# Reading an antibody interface with a putative phage-related DNA-binding protein

Target, a putative phage-related DNA-binding protein from Burkholderiaceae (possibly one domain of it): MHRHVDTLPEVGHSRWRQIAPFVGVCRETWRKLCLSGRAPQPIQLSPRCTVWKNTEIHRYLSDPLRYRDG

Starting antibody Fv: VH: EVQLVQSGAEVKKPGSSVKVSCKASGGTFSNYYISWVRQAPGQGLEWMGGILPILGATNYAQKFQGRVTITADESTSTAYMELSSLRSEDTAVYYCARSRLGSGQLFDSWGQGTLVTVSS VL: NFMLTQPHSVSESPGKTVTISCTRSSGDIDGQFVYWYQQRPGSAPTTVIYRSSSRPSGVPDRFSGSIDSSSNSASLTISGLKTEDEADYYCQSFESDIFYLVFGGGTKLTVL

Predicted complex (target, then binder):
């Protein structure tokens, strides 16, 4: 069974609305995970534009319990 | 091929509680989000809440906050939904469904449904 | 805190095309993914469209999903209708901040 159209992009950046369905937690939980280094660090592109690097989101999704930023 | 097998139908009195189980019969809940959706007779689908067992994280619909508890036991690959203070309007078929983490909430398996009837 | 409104019923003949609409009451339809489910009588729902326009493996390409930002709606289009397509269809979207799923009221499709 192929999933060629149902993954996050492999490169680039995504905003929270794009990430949420893939990570299965609310924004508050995601924020806490990010702050503790258990999920990818946000990147502030502008005052109202926060993004996460897609390669890091995929690394997180591969093993959420063992993910560490860096 | 994994099947989600739910516990059997139940008849309950108003004010009581029900606990419905949902077991993955040939797989695990590792890396899956488990959702609970109900459907009253002749009515539409209504999301109740869900759990990401690997993190122990739960999300509940506001309507059910305080009455619903969703849990999972990874060692038995079983999720549970408990609804308390039952009323006649809680009569419905209760479904579990699972989505692999990273699929973007693609529910690839649904349980067969559990009819809960609340009557005096 | 939004609603998804669908027509109560639609009907069309075999071989024709039907479109089922799903209008979001507040917030932008294109701000969140839209999902579509098929439910035959007595059965659990199954996913026919996820993330607005993607088809799960095994779903025929005559099922397609689209977004219309100008009318703030999503659509499920079924071409080449078959009698087996007769079912209830639900759209669904969510609030990502609190991770809350909202279903539309459902549309009964009659193929005759």
């Amino acid at each position: 069974m192929h999933r060629h159209v149902d993954t996050l992009p492999e490169v680039g950046h995504s905003r929270w609305r794009q990430i949420a369905p893939f990570v299965g937690v609310c924004r508050e939980t995601w924020r806490k995970l990010c702050l503790s280094g258990r999920a990818p660090q946000p990147i502030q592109l502008s005052p109202r534009c926060t993004v996460w690097k897609n390669t890091e989101i995929h690394r997180y999704l591969s093993d959420p319990l063992r993910y560490r930023d860096g | 091929e994994v099947q989600l097998v739910q516990s059997g139908a139940e008849v309950k009195k108003p004010g009581s509680s029900v606990k419905v189980s949902c077991k993955a019969s040939g797989g695990t809940f590792s890396n899956y989000y488990i959702s609970w959706v109900r459907q009253a007779p002749g009515q539409g689908l209504e999301w109740m809440g869900g759990i990401l067992p690997i993190l122990g994280a739960t999300n509940y619909a506001q309507k059910f906050q305080g009455r619903v508890t969703i849990t999972a036991d990874e060692s038995t690959s079983t999720a549970y939904m408990e609804l308390s203070s039952l009323r006649s309007e809680d009569t419905a078929v209760y479904y579990c469904a699972r989505s692999r983490l990273g699929s973007g909430q693609l529910f690839d398996s649904w349980g067969q449904g559990t009819l809960v009837t609340v009557s005096s | 805190n939004f609603m998804l409104t669908q027509p109560h019923s639609v009907s069309e003949s075999p071989g024709k095309t039907v479109t089922i609409s799903c209008t979001r009451s507040s917030g932008d339809i294109d701000g969140q993914f839209v999902y579509w489910y098929q439910q035959r009588p007595g059965s659990a729902p199954t996913t026919v469209i996820y993330r607005s326009s993607s088809r799960p493996s095994g779903v025929p390409d005559r099922f397609s999903g689209s977004i219309d930002s100008s009318s703030n709606s999503a659509s499920l289009t079924i071409s080449g209708l078959k009698t087996e397509d007769e079912a209830d269809y639900y759209c669904q979207s969510f609030e990502s901040d609190i991770f809350y799923l909202v279903f539309g009221g459902g549309t009964k499709l009659t193929v005759l």

The site centres on target residues Ala20 to Arg27, a helix, loop and helix stretch flanked by Trp16, Arg17, the N-terminal loop around Asp6, and a nonpolar patch at Leu61, Pro64 and Leu65. Antibody residues are marked HC (heavy chain) or LC (light chain), and unmarked residues are the target's. Numbering runs sequentially along each chain, not by an antibody scheme.

All structures and outcomes here are computed, not measured. Each variant is built on and compared with the best design so far, the incumbent.

## 1. HC L55W and HC G104L

These substitutions are predicted to be about neutral for affinity, so the starting design stays. HC Leu55 only grazes the target, whereas tryptophan lies against Leu33, Arg38, Pro64 and Leu65 and hydrogen bonds to Tyr60. HC Leu104 settles on Pro21 and Gly24.

The pose shifts, however. HC Leu52 gains Gly24 and LC Phe33 gains Thr7, but HC Gln105 and LC Phe33 both let go of Pro21. Gains and losses may simply cancel.

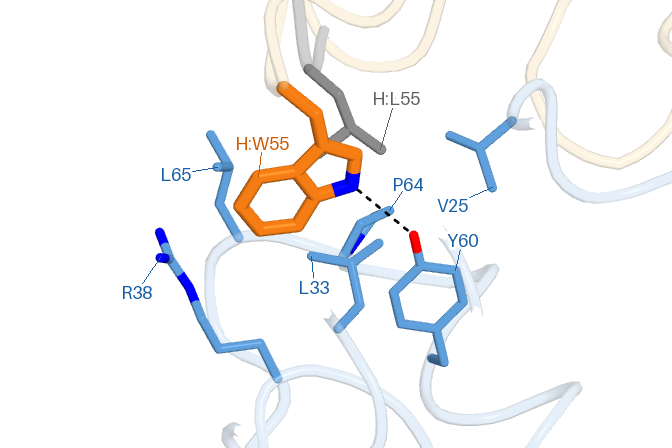
HC L55W, old side chain gray and new one orange, with target Val25, Leu33, Arg38, Tyr60, Pro64 and Leu65 in blue. Each close-up shows one of several predicted models, with close polar atoms joined by dashes; the description keeps to bonds found in a majority of the models.

## 2. HC R100N and LC Q32R

The computed result is weaker binding, and neither mutation is kept. LC Gln32 rests against Arg17, so an arginine there could bring like charges together. HC Arg100 has no steady target contact, though it might support CDR-H3. The variant has no reliable pose to test either idea against.

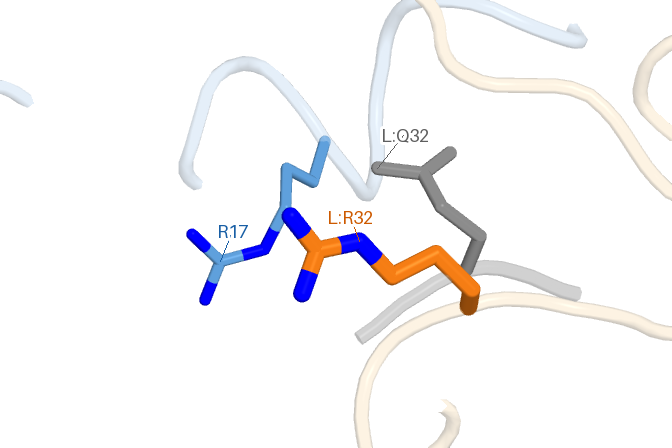
LC Q32R near target Arg17, laid onto the incumbent's pose.

## 3. HC L52W and LC R51N

The predicted effect is that binding gets weaker, so the incumbent holds. LC Arg51 hydrogen bonds to the Asp6 backbone and lies along Asp6 and Phe22, a reach asparagine probably lacks. HC Leu52 skims Val23, Gly24 and Val25, where tryptophan may be too large. The new arrangement is uncertain, and either mutation could be responsible.

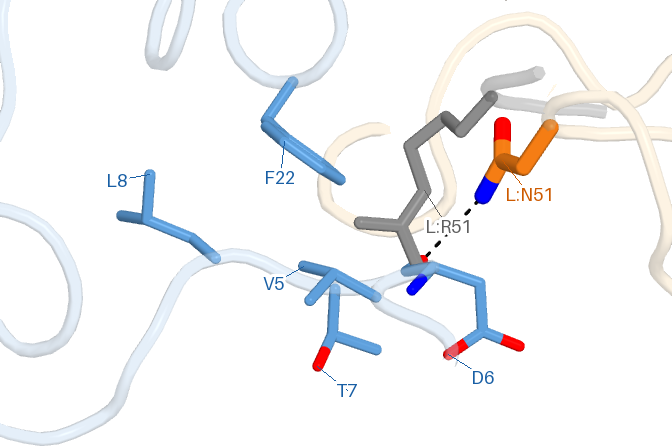
LC R51N with target Val5, Asp6, Thr7, Leu8 and Phe22.

## 4. HC L101Y and HC G102K

Within CDR-H3, these changes sharply decrease predicted affinity and are dropped. HC Leu101 makes hydrophobic contact with Val23 and Leu61, while HC Gly102 forms a backbone-to-backbone hydrogen bond with Phe22. Such a close approach plausibly leaves little room for larger side chains, though the variant cannot be placed with confidence.

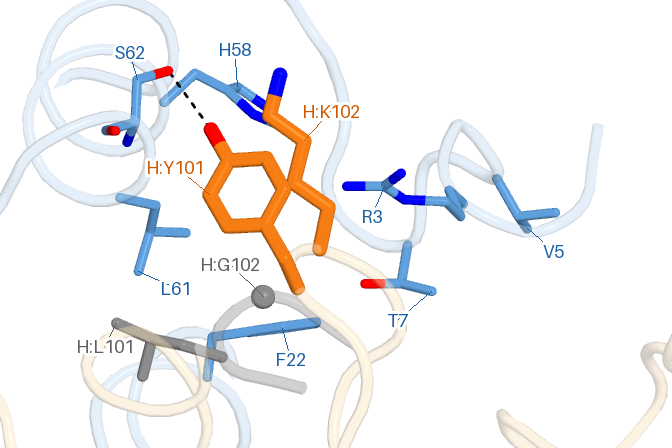
HC L101Y and HC G102K with target residues including Val5, Thr7, Phe22 and Leu61.

## 5. LC S52D

The LC S52D substitution enhances predicted affinity and gives a new incumbent. Neither serine nor aspartate at this CDR-L2 position touches the target steadily, so the contacts don't explain the gain. An effect on loop shape or electrostatics is possible.

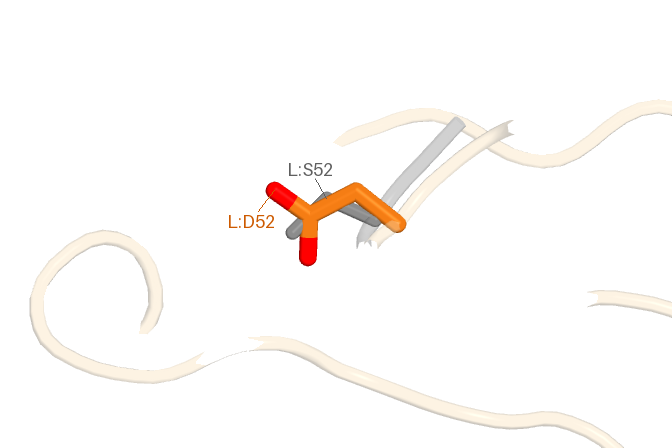
LC S52D, with no target residue close enough to draw.

## 6. HC L101Y and HC Q105G

Computed binding is far weaker for this pair, which is discarded. In the incumbent, HC Gln105 sits against Pro21 and hydrogen bonds to its backbone through both main chain and side chain. Glycine removes that side chain, while tyrosine may fit poorly where HC Leu101 meets Val23 and Leu61. No dependable pose emerges to show either effect.

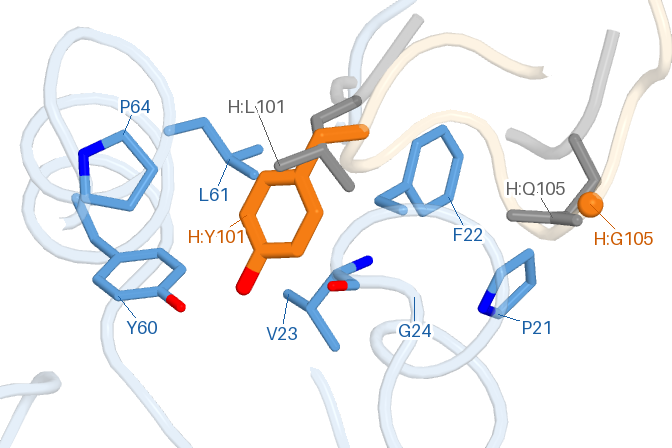
HC L101Y and HC Q105G laid onto the incumbent's pose, with target residues including Pro21, Val23 and Leu61.

## 7. HC L101G and LC F94L

Binding is expected to get much weaker, and the incumbent stays. Glycine strips away the HC Leu101 side chain that covers Val23 and Leu61, a plausible cost. LC F94L is chemically milder, leaving a hydrophobic group where phenylalanine meets Pro21. The resulting pose is unclear, and this pairing cannot separate their effects.

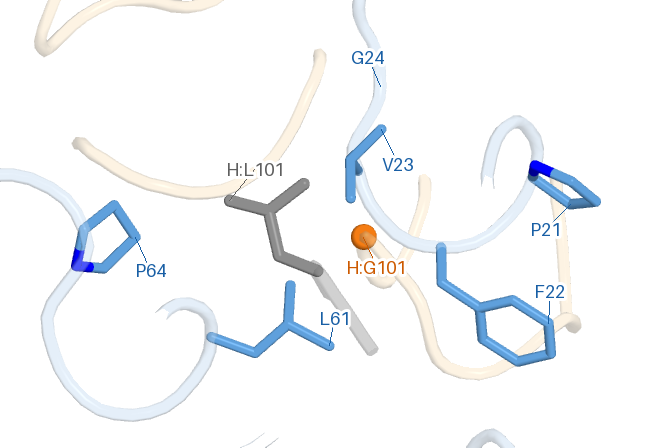
HC L101G laid onto the incumbent's pose, with target residues including Val23, Leu61 and Pro64.

## 8. HC G102L and LC F99K

These changes greatly decrease modelled affinity and are not kept. LC Phe99 spreads its ring over Gly24, Val25 and Cys26, an uncharged surface that offers lysine little. Leucine could also crowd the backbone bond between HC Gly102 and Phe22. Both are inferences, since the variant finds no convincing placement.

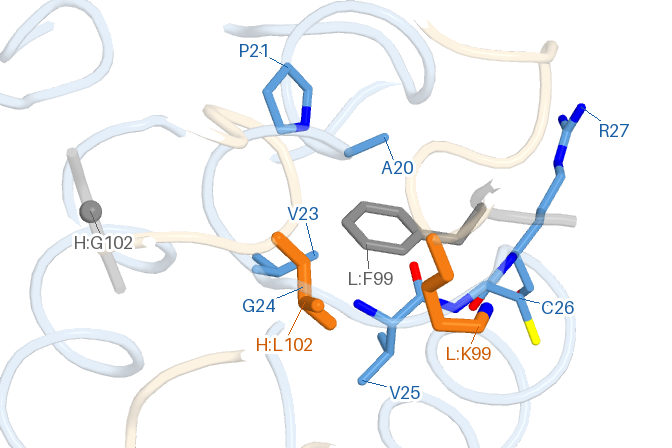
HC G102L and LC F99K laid onto the incumbent's pose, with target residues including Pro21, Gly24, Val25 and Cys26.

## 9. LC S96K

The LC S96K substitution strongly reduces predicted affinity and is rejected. In the incumbent, this serine lightly brushes Trp16, Arg17, Ala20, Cys26 and Arg27. Lysine's position is unresolved, but a long, positive side chain probably suits neither the confined space nor the nearby target arginines. Even a lightly contacting residue can be hard to replace.

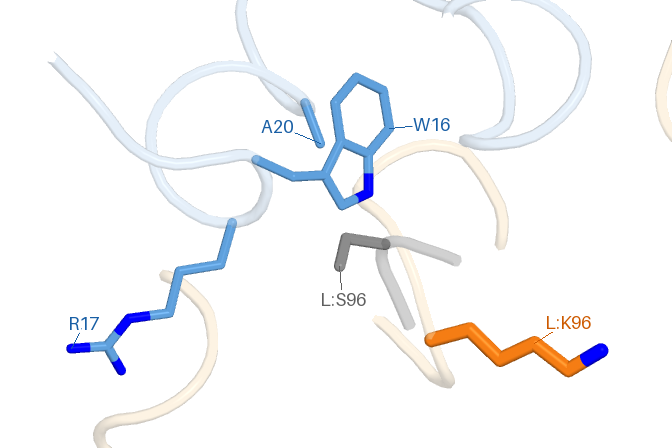
LC S96K laid onto the incumbent's pose, with target Trp16, Arg17 and Ala20.

## 10. HC I54W and LC D97F

The calculation gives weaker binding, so the incumbent remains. HC Trp54 adds Pro64 to isoleucine's contact with Leu65, and HC Asn31, HC Leu52 and HC Leu55 pick up Pro64, Val25 and Leu33, respectively. LC Phe97 keeps the backbone hydrogen bond with Arg27 and leans on that residue, but aspartate's salt bridge to it is gone. Losing the charge pair may outweigh the added packing, though neither mutation is tested alone.

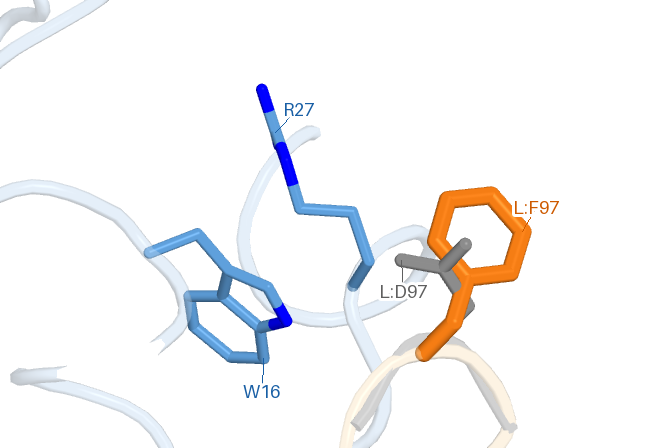
LC D97F with target Trp16 and Arg27.

## 11. HC G102P and HC S103M

The predicted effect is much weaker binding, and both mutations are dropped. Proline restricts the backbone and has no amide hydrogen, either of which could disrupt the bond HC Gly102 makes with Phe22. Methionine adds bulk where HC Ser103 just reaches Asp6 and Phe22. No trustworthy pose is available to confirm this.

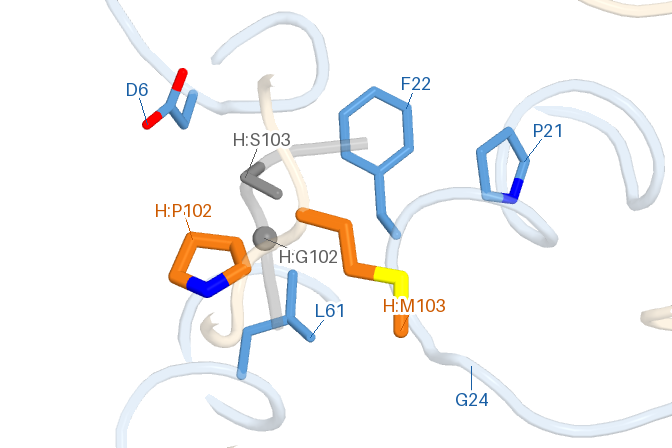
HC G102P and HC S103M laid onto the incumbent's pose, with target Asp6, Pro21, Phe22, Gly24 and Leu61.

## 12. HC L52R and HC S103R

Within the heavy chain, these changes steeply decrease predicted affinity and are discarded. HC Leu52 borders Val23, Gly24 and Val25, an unpromising place to bury a charge. HC Ser103 is near Asp6, so you might picture arginine forming a salt bridge, but the complex is too uncertain to show one.

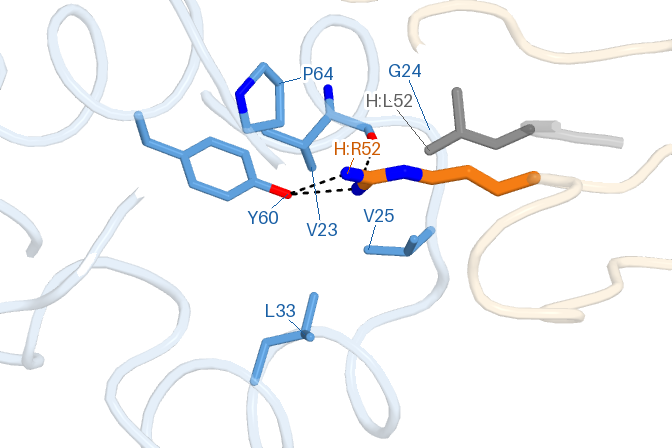
HC L52R with target Val23, Gly24, Val25, Leu33, Tyr60 and Pro64.

## 13. LC F33Y and LC F94L

These substitutions greatly enhance predicted affinity, and both join LC S52D in the incumbent. LC Tyr33 preserves the ring contacts with Pro21 and Phe22 while adding a hydroxyl. LC Leu94 retains Pro21 and also reaches Ala20, suggesting that a branched side chain fits this bit of helix well.

The credit belongs to the pair. Since LC F94L also appears in variant 7, HC L101G now looks the likelier cause of that loss.

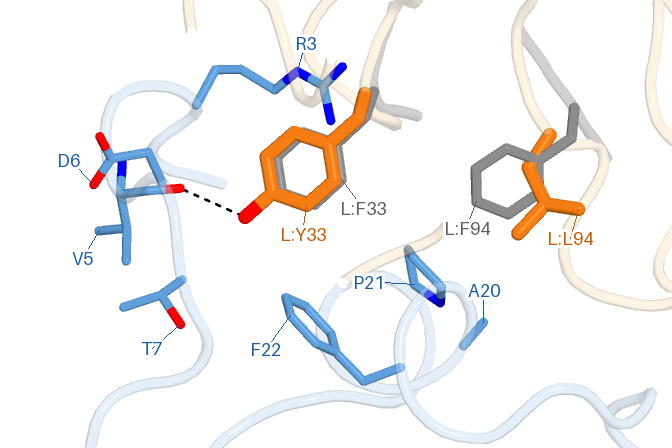
LC F33Y and LC F94L with target residues including Val5, Ala20, Pro21 and Phe22.

## 14. HC Q105Y

Computed binding is far weaker with HC Q105Y, so glutamine stays. It nestles against Pro21 and shares a backbone hydrogen bond with it. The variant has no settled pose, but a rigid aromatic ring may be unable to fit as the slimmer, flexible glutamine does.

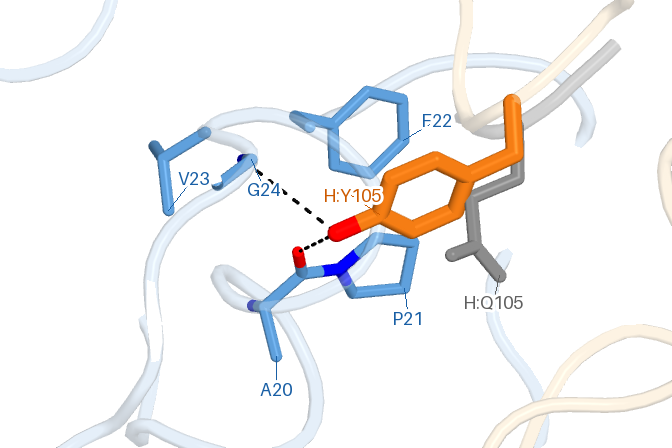
HC Q105Y with target Ala20, Pro21, Phe22, Val23 and Gly24.

## 15. LC S54N and LC I98L

Binding is expected to get stronger, and both mutations are carried forward. Before and after, LC position 54 makes only glancing contact with Asp6, as LC position 98 does with Cys26. Both swaps are conservative, one polar and one hydrophobic, and the contacts reveal no reason for the improvement.

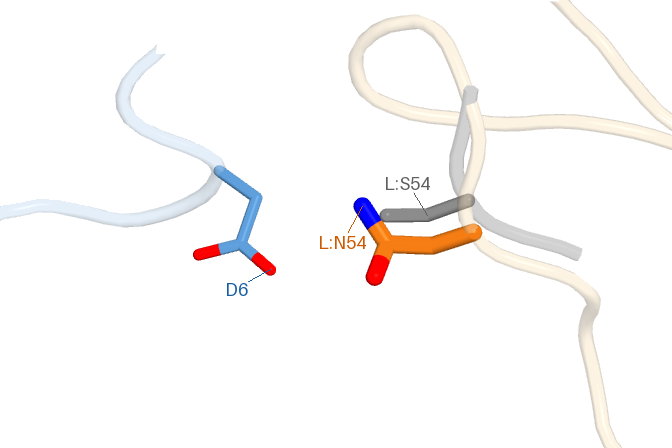
LC S54N with target Asp6.

## 16. LC G31Q and LC R51Y

Within the light chain, these changes decrease predicted affinity and are not kept. LC Gln31 turns a faint contact with Arg17 into packing and a hydrogen bond, and further bonds appear from LC Asn54 to Asp6 and from HC Gln105 to the Pro21 backbone.

LC Tyr51 still touches Asp6, but loses arginine's bond to that backbone and its contacts with Thr7 and Phe22. LC Tyr33 also slips off Pro21. These losses seem to matter more than the new bonds.

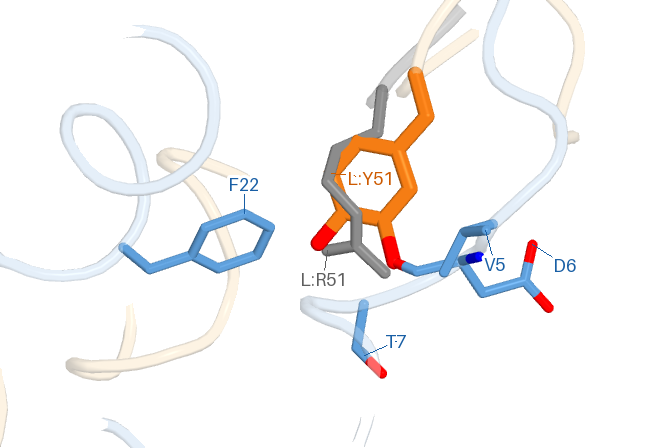
LC R51Y with target Val5, Asp6, Thr7 and Phe22.

## 17. LC Y33R

The LC Y33R substitution reduces predicted affinity, so tyrosine stays. In the current incumbent, LC Tyr33 hydrogen bonds to the Val5 backbone and fits among Val5, Asp6, Pro21 and Phe22. Arginine merely grazes Asp6 despite their opposite charges. The lost ring packing and hydrogen bond probably explain the drop.

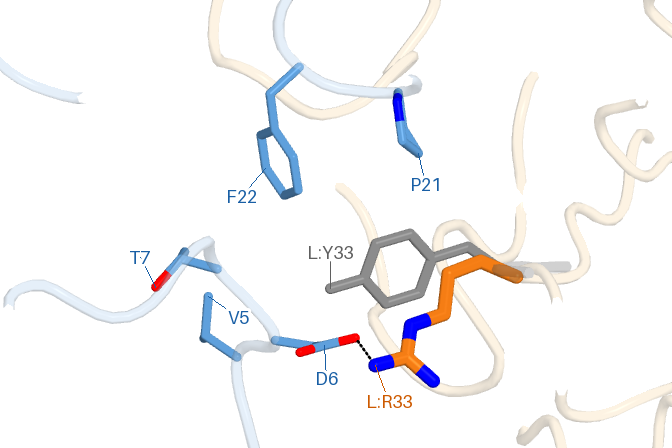
LC Y33R with target Val5, Asp6, Thr7, Pro21 and Phe22.

## The final design and what this target wants

The best design overall is variant 15, carrying LC F33Y, S52D, S54N, F94L and I98L with an unchanged heavy chain. Its predicted binding is far better than the starting design's, and its interface is modelled with confidence.

Final sequence: VH: EVQLVQSGAEVKKPGSSVKVSCKASGGTFSNYYISWVRQAPGQGLEWMGGILPILGATNYAQKFQGRVTITADESTSTAYMELSSLRSEDTAVYYCARSRLGSGQLFDSWGQGTLVTVSS VL: NFMLTQPHSVSESPGKTVTISCTRSSGDIDGQYVYWYQQRPGSAPTTVIYRDSNRPSGVPDRFSGSIDSSSNSASLTISGLKTEDEADYYCQSLESDLFYLVFGGGTKLTVL

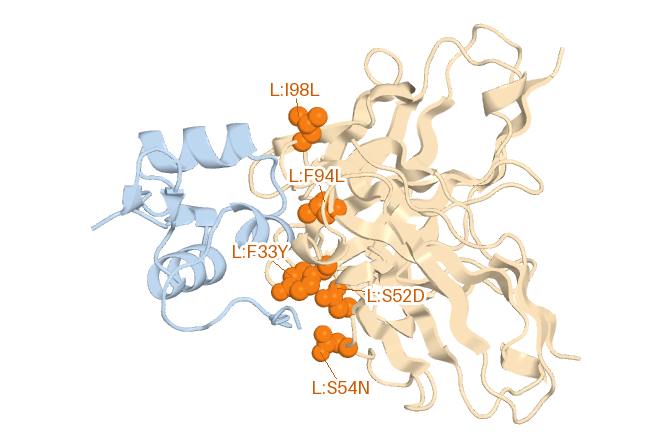
The final complex, target pale blue and binder pale orange, with side chains that differ from the start as orange spheres.

The predictions favor close, largely nonpolar coverage of Ala20 to Cys26. That means leucine at LC 94 against Ala20 and Pro21, glutamine at HC 105 against Pro21, and a ring like LC Phe99 over Gly24 to Cys26. Glycine at HC 102 appears to let the backbone approach and bond to Phe22. Alongside, aliphatic side chains suit the hydrophobic patch, with HC Leu101 on Val23, Leu61 and Pro64, and HC Ile54 on Leu65.

They also favor side chains that link Phe22 to the target's N-terminal loop. LC Tyr33 and LC Arg51 both contact Phe22 while bonding to the backbone of Val5 and Asp6, respectively. In CDR-L3, the preference is for a small serine at LC 96 by Trp16 and, less certainly, aspartate at LC 97 by Arg27. At the rim, LC Asp52 and the LC Asn54 and Leu98 pair are favored without a clear structural reason.

On the same predicted evidence, avoid lysine at LC 96, arginine at LC 33 and tyrosine at HC 105. Be wary of replacing HC Leu101, HC Gly102 or LC Arg51, although those results all come from paired mutations. Every variant that introduces lysine or arginine fares worse, and extra contacts bring no predicted gain when they come at the expense of those with Pro21, Phe22 or Arg27.